# Fitting a Minibinder to an Acidic, Aromatic Lipocalin Surface

The target, a lipocalin family protein from Flavobacterium, presents strands and loops in which aspartates and glutamates lie among aromatic rings. Carboxylates attract positive side chains, but charged groups give up their water reluctantly, and the neighboring rings offer nonpolar surface to cover. A 68-residue minibinder with three helices has to balance these demands position by position.

Target sequence: MKKLVVLFVLAAISFSCSKSDDSVNVTEAKLVGKWYYKTTKVAGETFPYDDHEACGKDYIQFREDGFVVYGDVWDCELFEDVAGVWSISGDKITITEDGVPQTATVTTLNSSTLVVKYKDDYFEDGSEVTIVVTFTRS

Starting binder sequence: MRRPSRRFLRKFSSRYLHSRFNRSLEAFIRRFYEKYQKKGGDLSYEEFEEQALEYLRQQRRFIKRRLQ

All structures and binding effects here are computed, so they are presumably reasonable estimates, but none has been measured. Each variant is made from and compared with the parent, meaning the best design so far. Target residues are labelled as such, and all others belong to the binder.

## 1. R23M+R31K+F32S

R23M+R31K+F32S leaves predicted affinity about the same, so the starting design remains the parent. In the loop after helix 1, M23 still rests against target Y70 but loses the salt bridge to target E97. In helix 2, K31 gains a bridge to target D81, while S32 gives up only a marginal contact. These changes may offset one another.

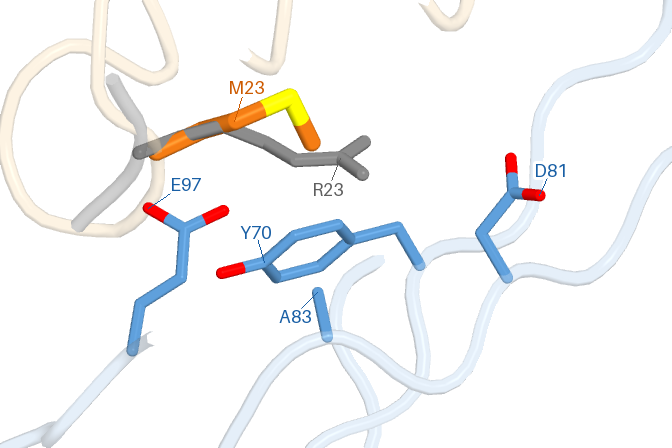
R23M is shown with the old side chain in gray, the new one in orange, and target Y70, D81, A83 and E97 in blue. Dashes in these pictures mark polar contacts in a single prediction; the text counts only contacts that most of the models share.

## 2. S24T

S24T makes no appreciable difference to the prediction and is not kept. Serine at this loop position has no consistent partner, and threonine only grazes target E97 and Q102. Its extra methyl group probably buries too little surface to matter.

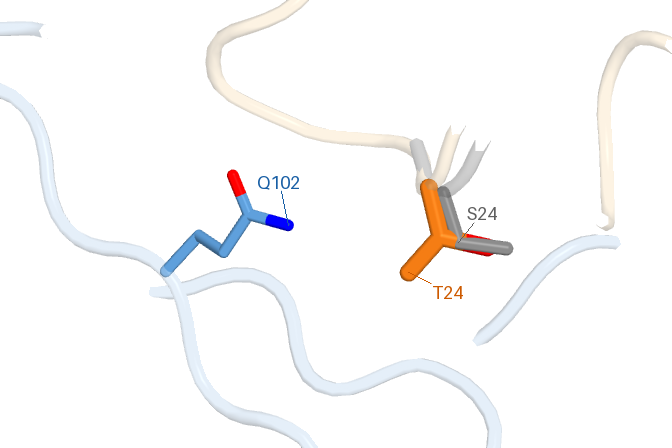
S24T is shown beside target Q102.

## 3. K11P

With K11P, predicted affinity falls, and the parent stands. K11 in helix 1 forms a salt bridge with target D58, hydrogen bonds to the backbone of target D51 and V73, and lies against target W74. Proline still touches target D51 and W74 but makes none of those polar links. Losing the ammonium group is a likely cause, and proline may also strain the helix.

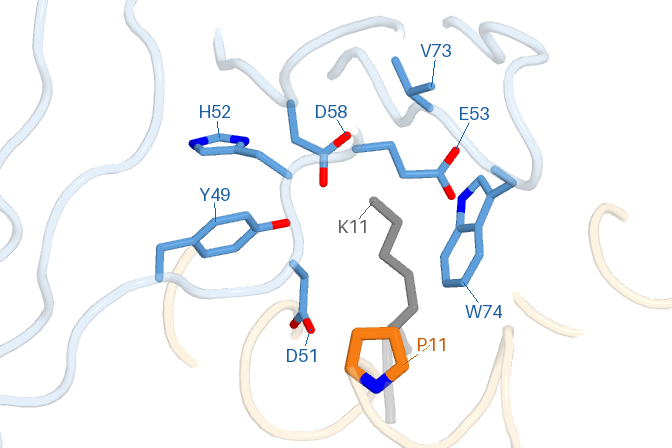
K11P is shown among target residues including D51, D58, V73 and W74.

## 4. K11G+R31E+L67A

K11G+R31E+L67A comes out behind in the prediction and is discarded. Glycine removes the polar network of K11, E31 brings a negative charge close to target D81, and A67 in helix 3 no longer reaches target E45 and F123. Each could contribute. The result is consistent with a useful role for K11 but does not isolate it.

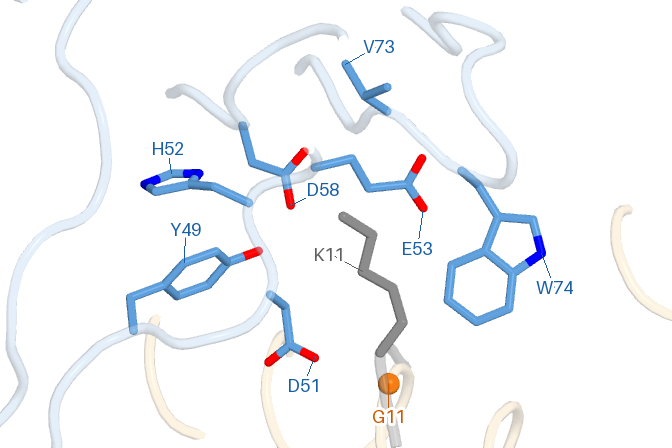
K11G is shown with target residues including D51, D58, V73 and W74.

## 5. S14K

Predicted affinity holds steady with S14K, and the parent is retained. In helix 1, serine's hydrogen bond to target D51 gives way to salt bridges with target D50 and D51 and contact with target Y49. The cost of desolvating and ordering a flexible lysine may cancel the added attraction.

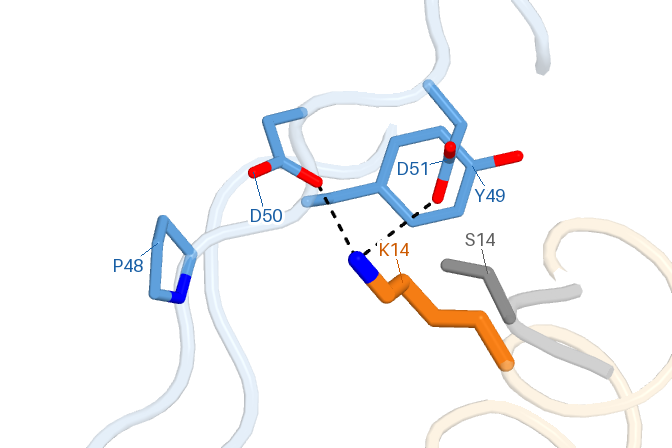
S14K is shown near target P48, Y49, D50 and D51.

## 6. R60E

R60E comes out level in the prediction and is not adopted. R60 in helix 3 bridges to target E124, lies against target F123 and hydrogen bonds to the backbone of target Y122. Glutamate loses these contacts and faces a like charge. R20 gains a hydrogen bond to the backbone of target Y122, which may compensate, but the contacts do not fully explain this tolerance.

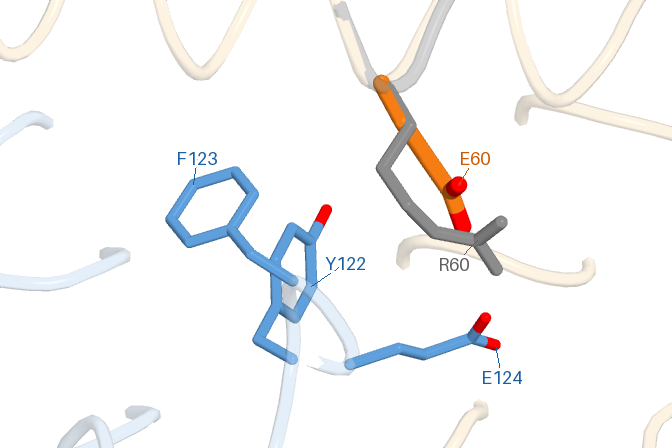
R60E is shown beside target Y122, F123 and E124.

## 7. H18Y+N22L+A27Y

H18Y+N22L+A27Y is expected to leave affinity essentially unchanged, so the parent stays. In helix 1, Y18 keeps contact with target T40 and Y49 but trades target T39 for target F47. In the loop, L22 leaves target Y70 and I95 and makes a backbone hydrogen bond with target Q102. Y27 in helix 2 hardly reaches the surface. A neutral total could conceal opposing effects.

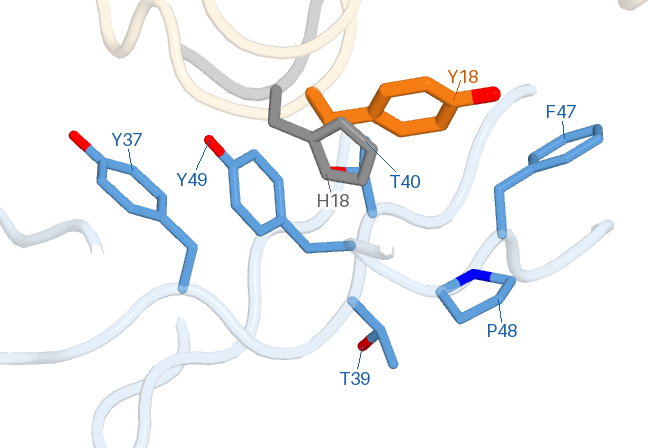
H18Y is shown with target residues including T39, T40, F47 and Y49.

## 8. K35I

With K35I, predicted affinity rises, and this variant becomes the parent. K35 in helix 2 pairs with target D72 and touches target F79. Isoleucine gives up the salt bridge and settles against both target W74 and F79, while R31 gains contacts with target F79. Covering these rings with a branched hydrocarbon appears to be worth more than the ion pair.

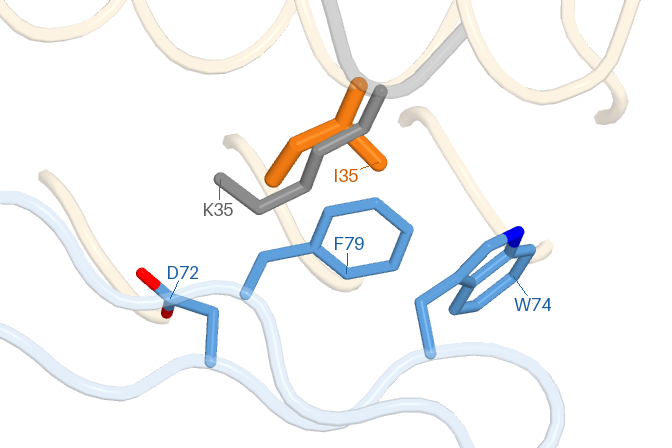
K35I is shown with target D72, W74 and F79.

## 9. K64R

K64R has little effect on predicted affinity and is not carried forward. Either side chain at this helix 3 position lies against target F123 and forms a salt bridge with target D125, so the exchange preserves much the same chemistry.

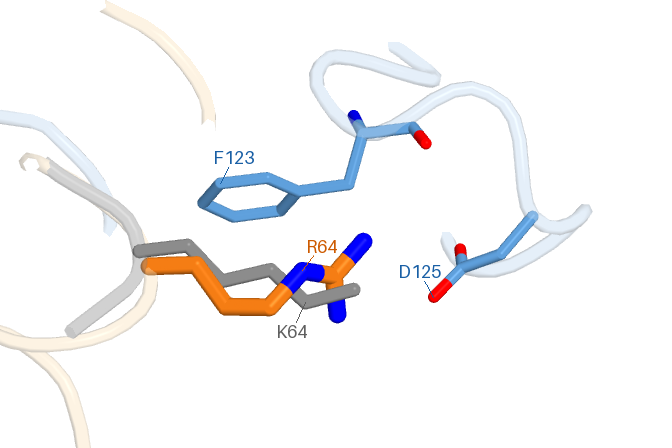
K64R is shown beside target F123 and D125.

## 10. R7Y+L17I+I35L

The modelled interface deteriorates with R7Y+L17I+I35L, and the parent is kept. In helix 1, Y7 replaces salt bridges to target E53 and D75 with a hydrogen bond to the former, while I17 adds contact with target V42. L35 keeps target F79 but touches target D72 instead of W74. Lost charge at position 7 and altered shape at position 35 are both plausible causes.

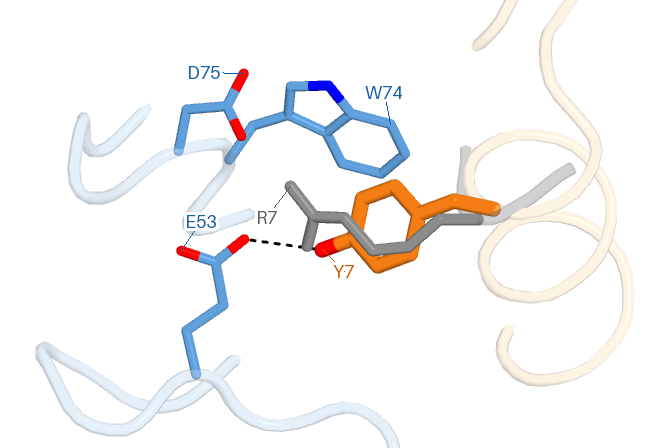
R7Y is shown with target E53, W74 and D75.

## 11. R66A

R66A leaves the prediction about where it was, and the parent does not change. Alanine near the end of helix 3 maintains contact with target F47 but loses the salt bridge to target E45. That ion pair apparently contributes little on balance.

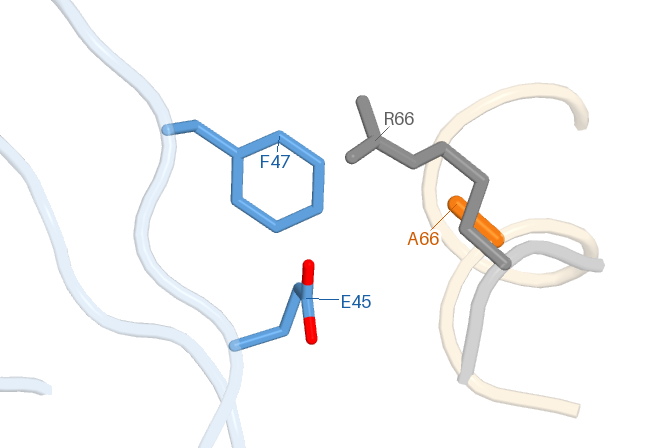
R66A is shown beside target E45 and F47.

## 12. R20K+F21A+F32R

R20K+F21A+F32R is expected to reduce affinity and is set aside. In the loop, F21 occupies a hydrophobic patch formed by target I95, A104, V116 and Y118, of which alanine reaches only the tyrosine. K20 keeps the bridge to target D120 but loses hydrogen bonds to the target backbone, while R32 gains a bridge to target D72. The vacated patch is a likely cause, although F21A is not tested alone.

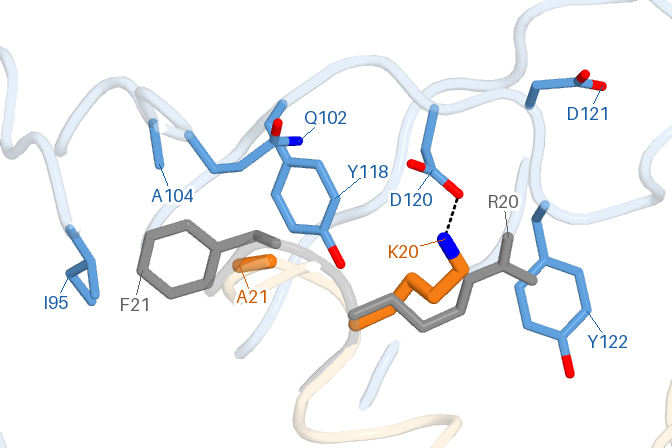
F21A and R20K are shown with target residues including I95, A104, Y118, D120 and Y122.

## 13. N22A

N22A comes out ahead in the prediction and joins K35I in the parent. Asparagine hydrogen bonds to target Y70 and touches target I95, whereas alanine simply rests against that tyrosine. Nearby, L17 gains contact with target T40, and H18 and S19 engage target Y37. The smaller residue may let this segment seat better while avoiding the cost of burying an amide.

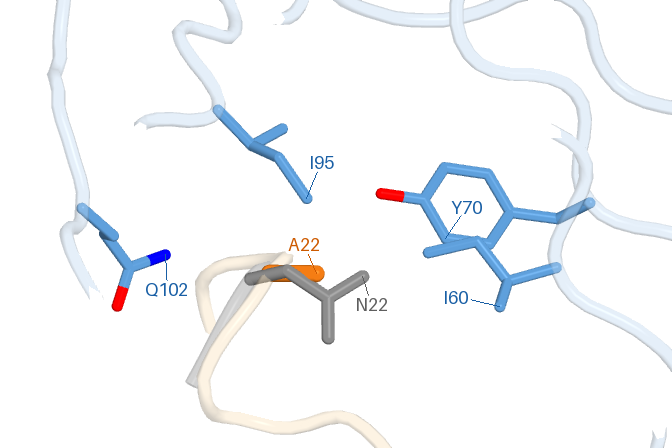
N22A is shown among target I60, Y70, I95 and Q102.

## 14. H18F+A22N+I35R

Predicted affinity is far lower with H18F+A22N+I35R, so the parent stands. F18 touches the same residues as histidine, N22 loses contact with target Y70, and R35 leaves target W74 while forming salt bridges with target D72 and D81. Restoring asparagine at 22 and a positive charge at 35 undoes the chemistry of both earlier gains, which may explain the drop, though F18 could contribute too.

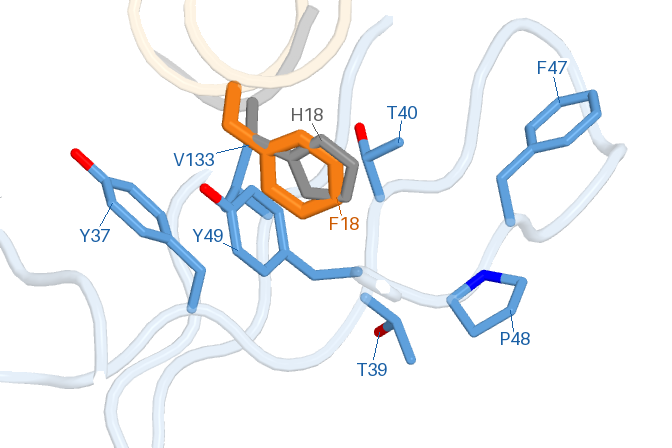
H18F is shown with target residues including Y37, T39, T40 and Y49.

## 15. K64V

K64V is roughly neutral in the prediction and is not retained. Valine keeps contact with target F123 but cannot form a salt bridge with target D125. Together with K64R, this suggests that position 64 does not depend on charge.

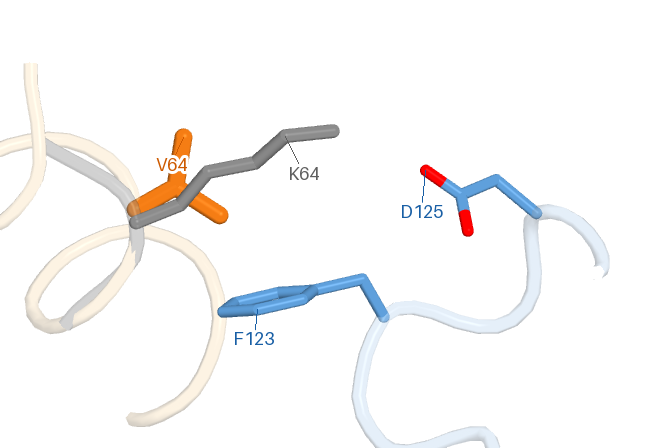
K64V is shown beside target F123 and D125.

## 16. H18Y

H18Y alone lowers predicted affinity, so the parent keeps histidine. H18 fits against target Y37, T39, T40 and Y49. Tyrosine retains only the threonine at target position 40 from this set and shifts toward target F47, while L17 and S19 also lose contacts. The longer side chain seems to fit this parent poorly. In variant 7, the accompanying edits or the different parent may have masked that cost.

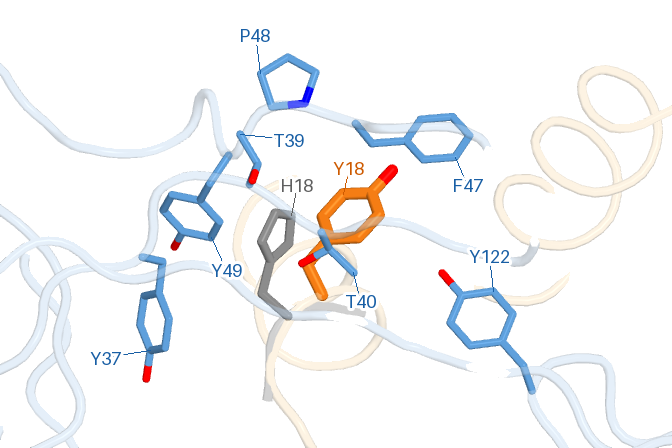
H18Y is shown with target residues including Y37, T39, T40, F47 and Y49.

## 17. R23G

Predicted affinity scarcely moves with R23G, and the parent remains. Glycine loses contact with target Y70 and salt bridges to target D81 and E97, but makes a backbone hydrogen bond with target Q102. New contacts from R15 and F21 may compensate. As in variant 1, this charge appears dispensable.

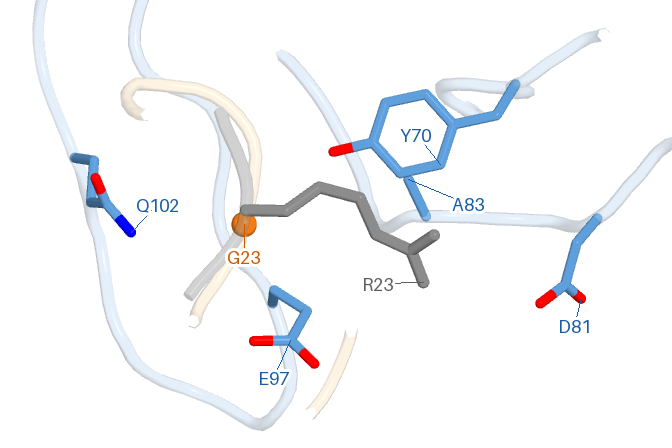
R23G is shown with target Y70, D81, A83, E97 and Q102.

## 18. S14Q+R20S+L67V

The modelled interface improves with S14Q+R20S+L67V, which becomes the parent. Q14 lies against target Y49 and D51 without serine's hydrogen bond. S20 gives up the bridge to target D120 and hydrogen bonds to target Y118, as the F21 backbone now also does. V67 keeps leucine's partners except target V42. A closer fit of the loop could explain the gain, but no single edit can be credited.

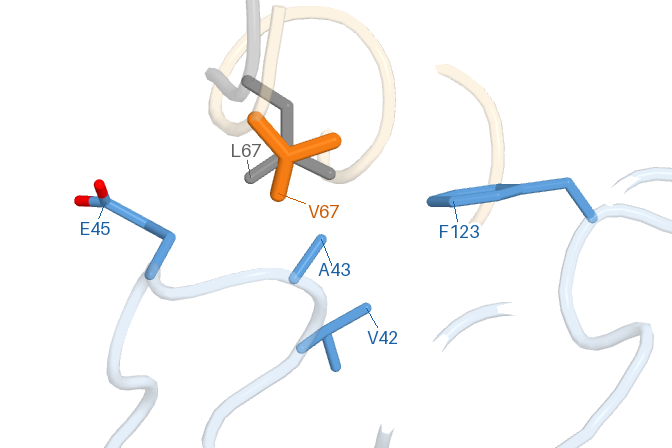
L67V is shown with target V42, A43, E45 and F123.

## The resulting design

The best design overall is variant 18, which carries S14Q+R20S+N22A+K35I+L67V. Its predicted affinity is far higher than that of the starting design, and its interface is modelled with confidence.

Final binder sequence: MRRPSRRFLRKFSQRYLHSSFARSLEAFIRRFYEIYQKKGGDLSYEEFEEQALEYLRQQRRFIKRRVQ

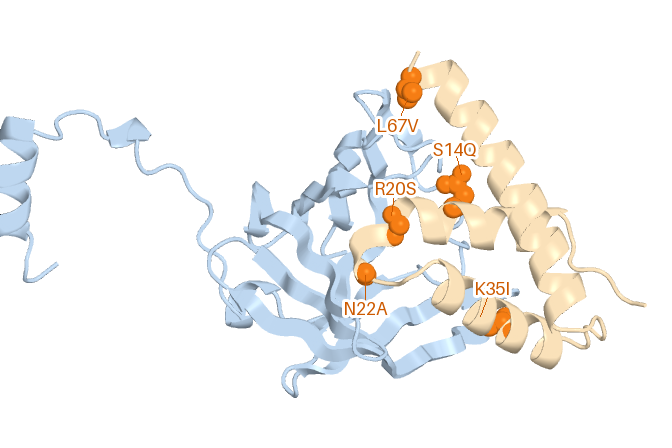
The whole complex is shown with the target in pale blue, the binder in pale orange, and the side chains that differ from the start as orange spheres.

## What this target wants from a binder

The predictions favor a positively charged helix 1, with K11 reaching target D58 and the nearby backbone, and R7 pairing with target E53 and D75. The evidence is strongest for K11, since R7 changes only in combination. R15 bridges to target D72 in the model but is untested. At position 18, histidine is preferred to tyrosine against target Y37, T39, T40 and Y49.

In the loop, the predictions favor alanine at 22 against target Y70 and appear to favor a large hydrophobic residue at 21, beside target A104, V116 and Y118. In helix 2, isoleucine at 35 suits the aromatic surface around target F79. Q14, S20 and V67 are supported only as a set.

The changes to avoid, according to the predictions, are removing the lysine at 11, placing tyrosine at 18, returning to asparagine at 22 or a positive charge at 35, and probably shrinking F21. Salt bridges from positions 23, 60, 64 and 66 can each be lost at little predicted cost, and adding them at 14 brings no clear benefit. Acidic as this surface is, the modelled interface rewards a few well-placed charges and close nonpolar fit more than additional ion pairs.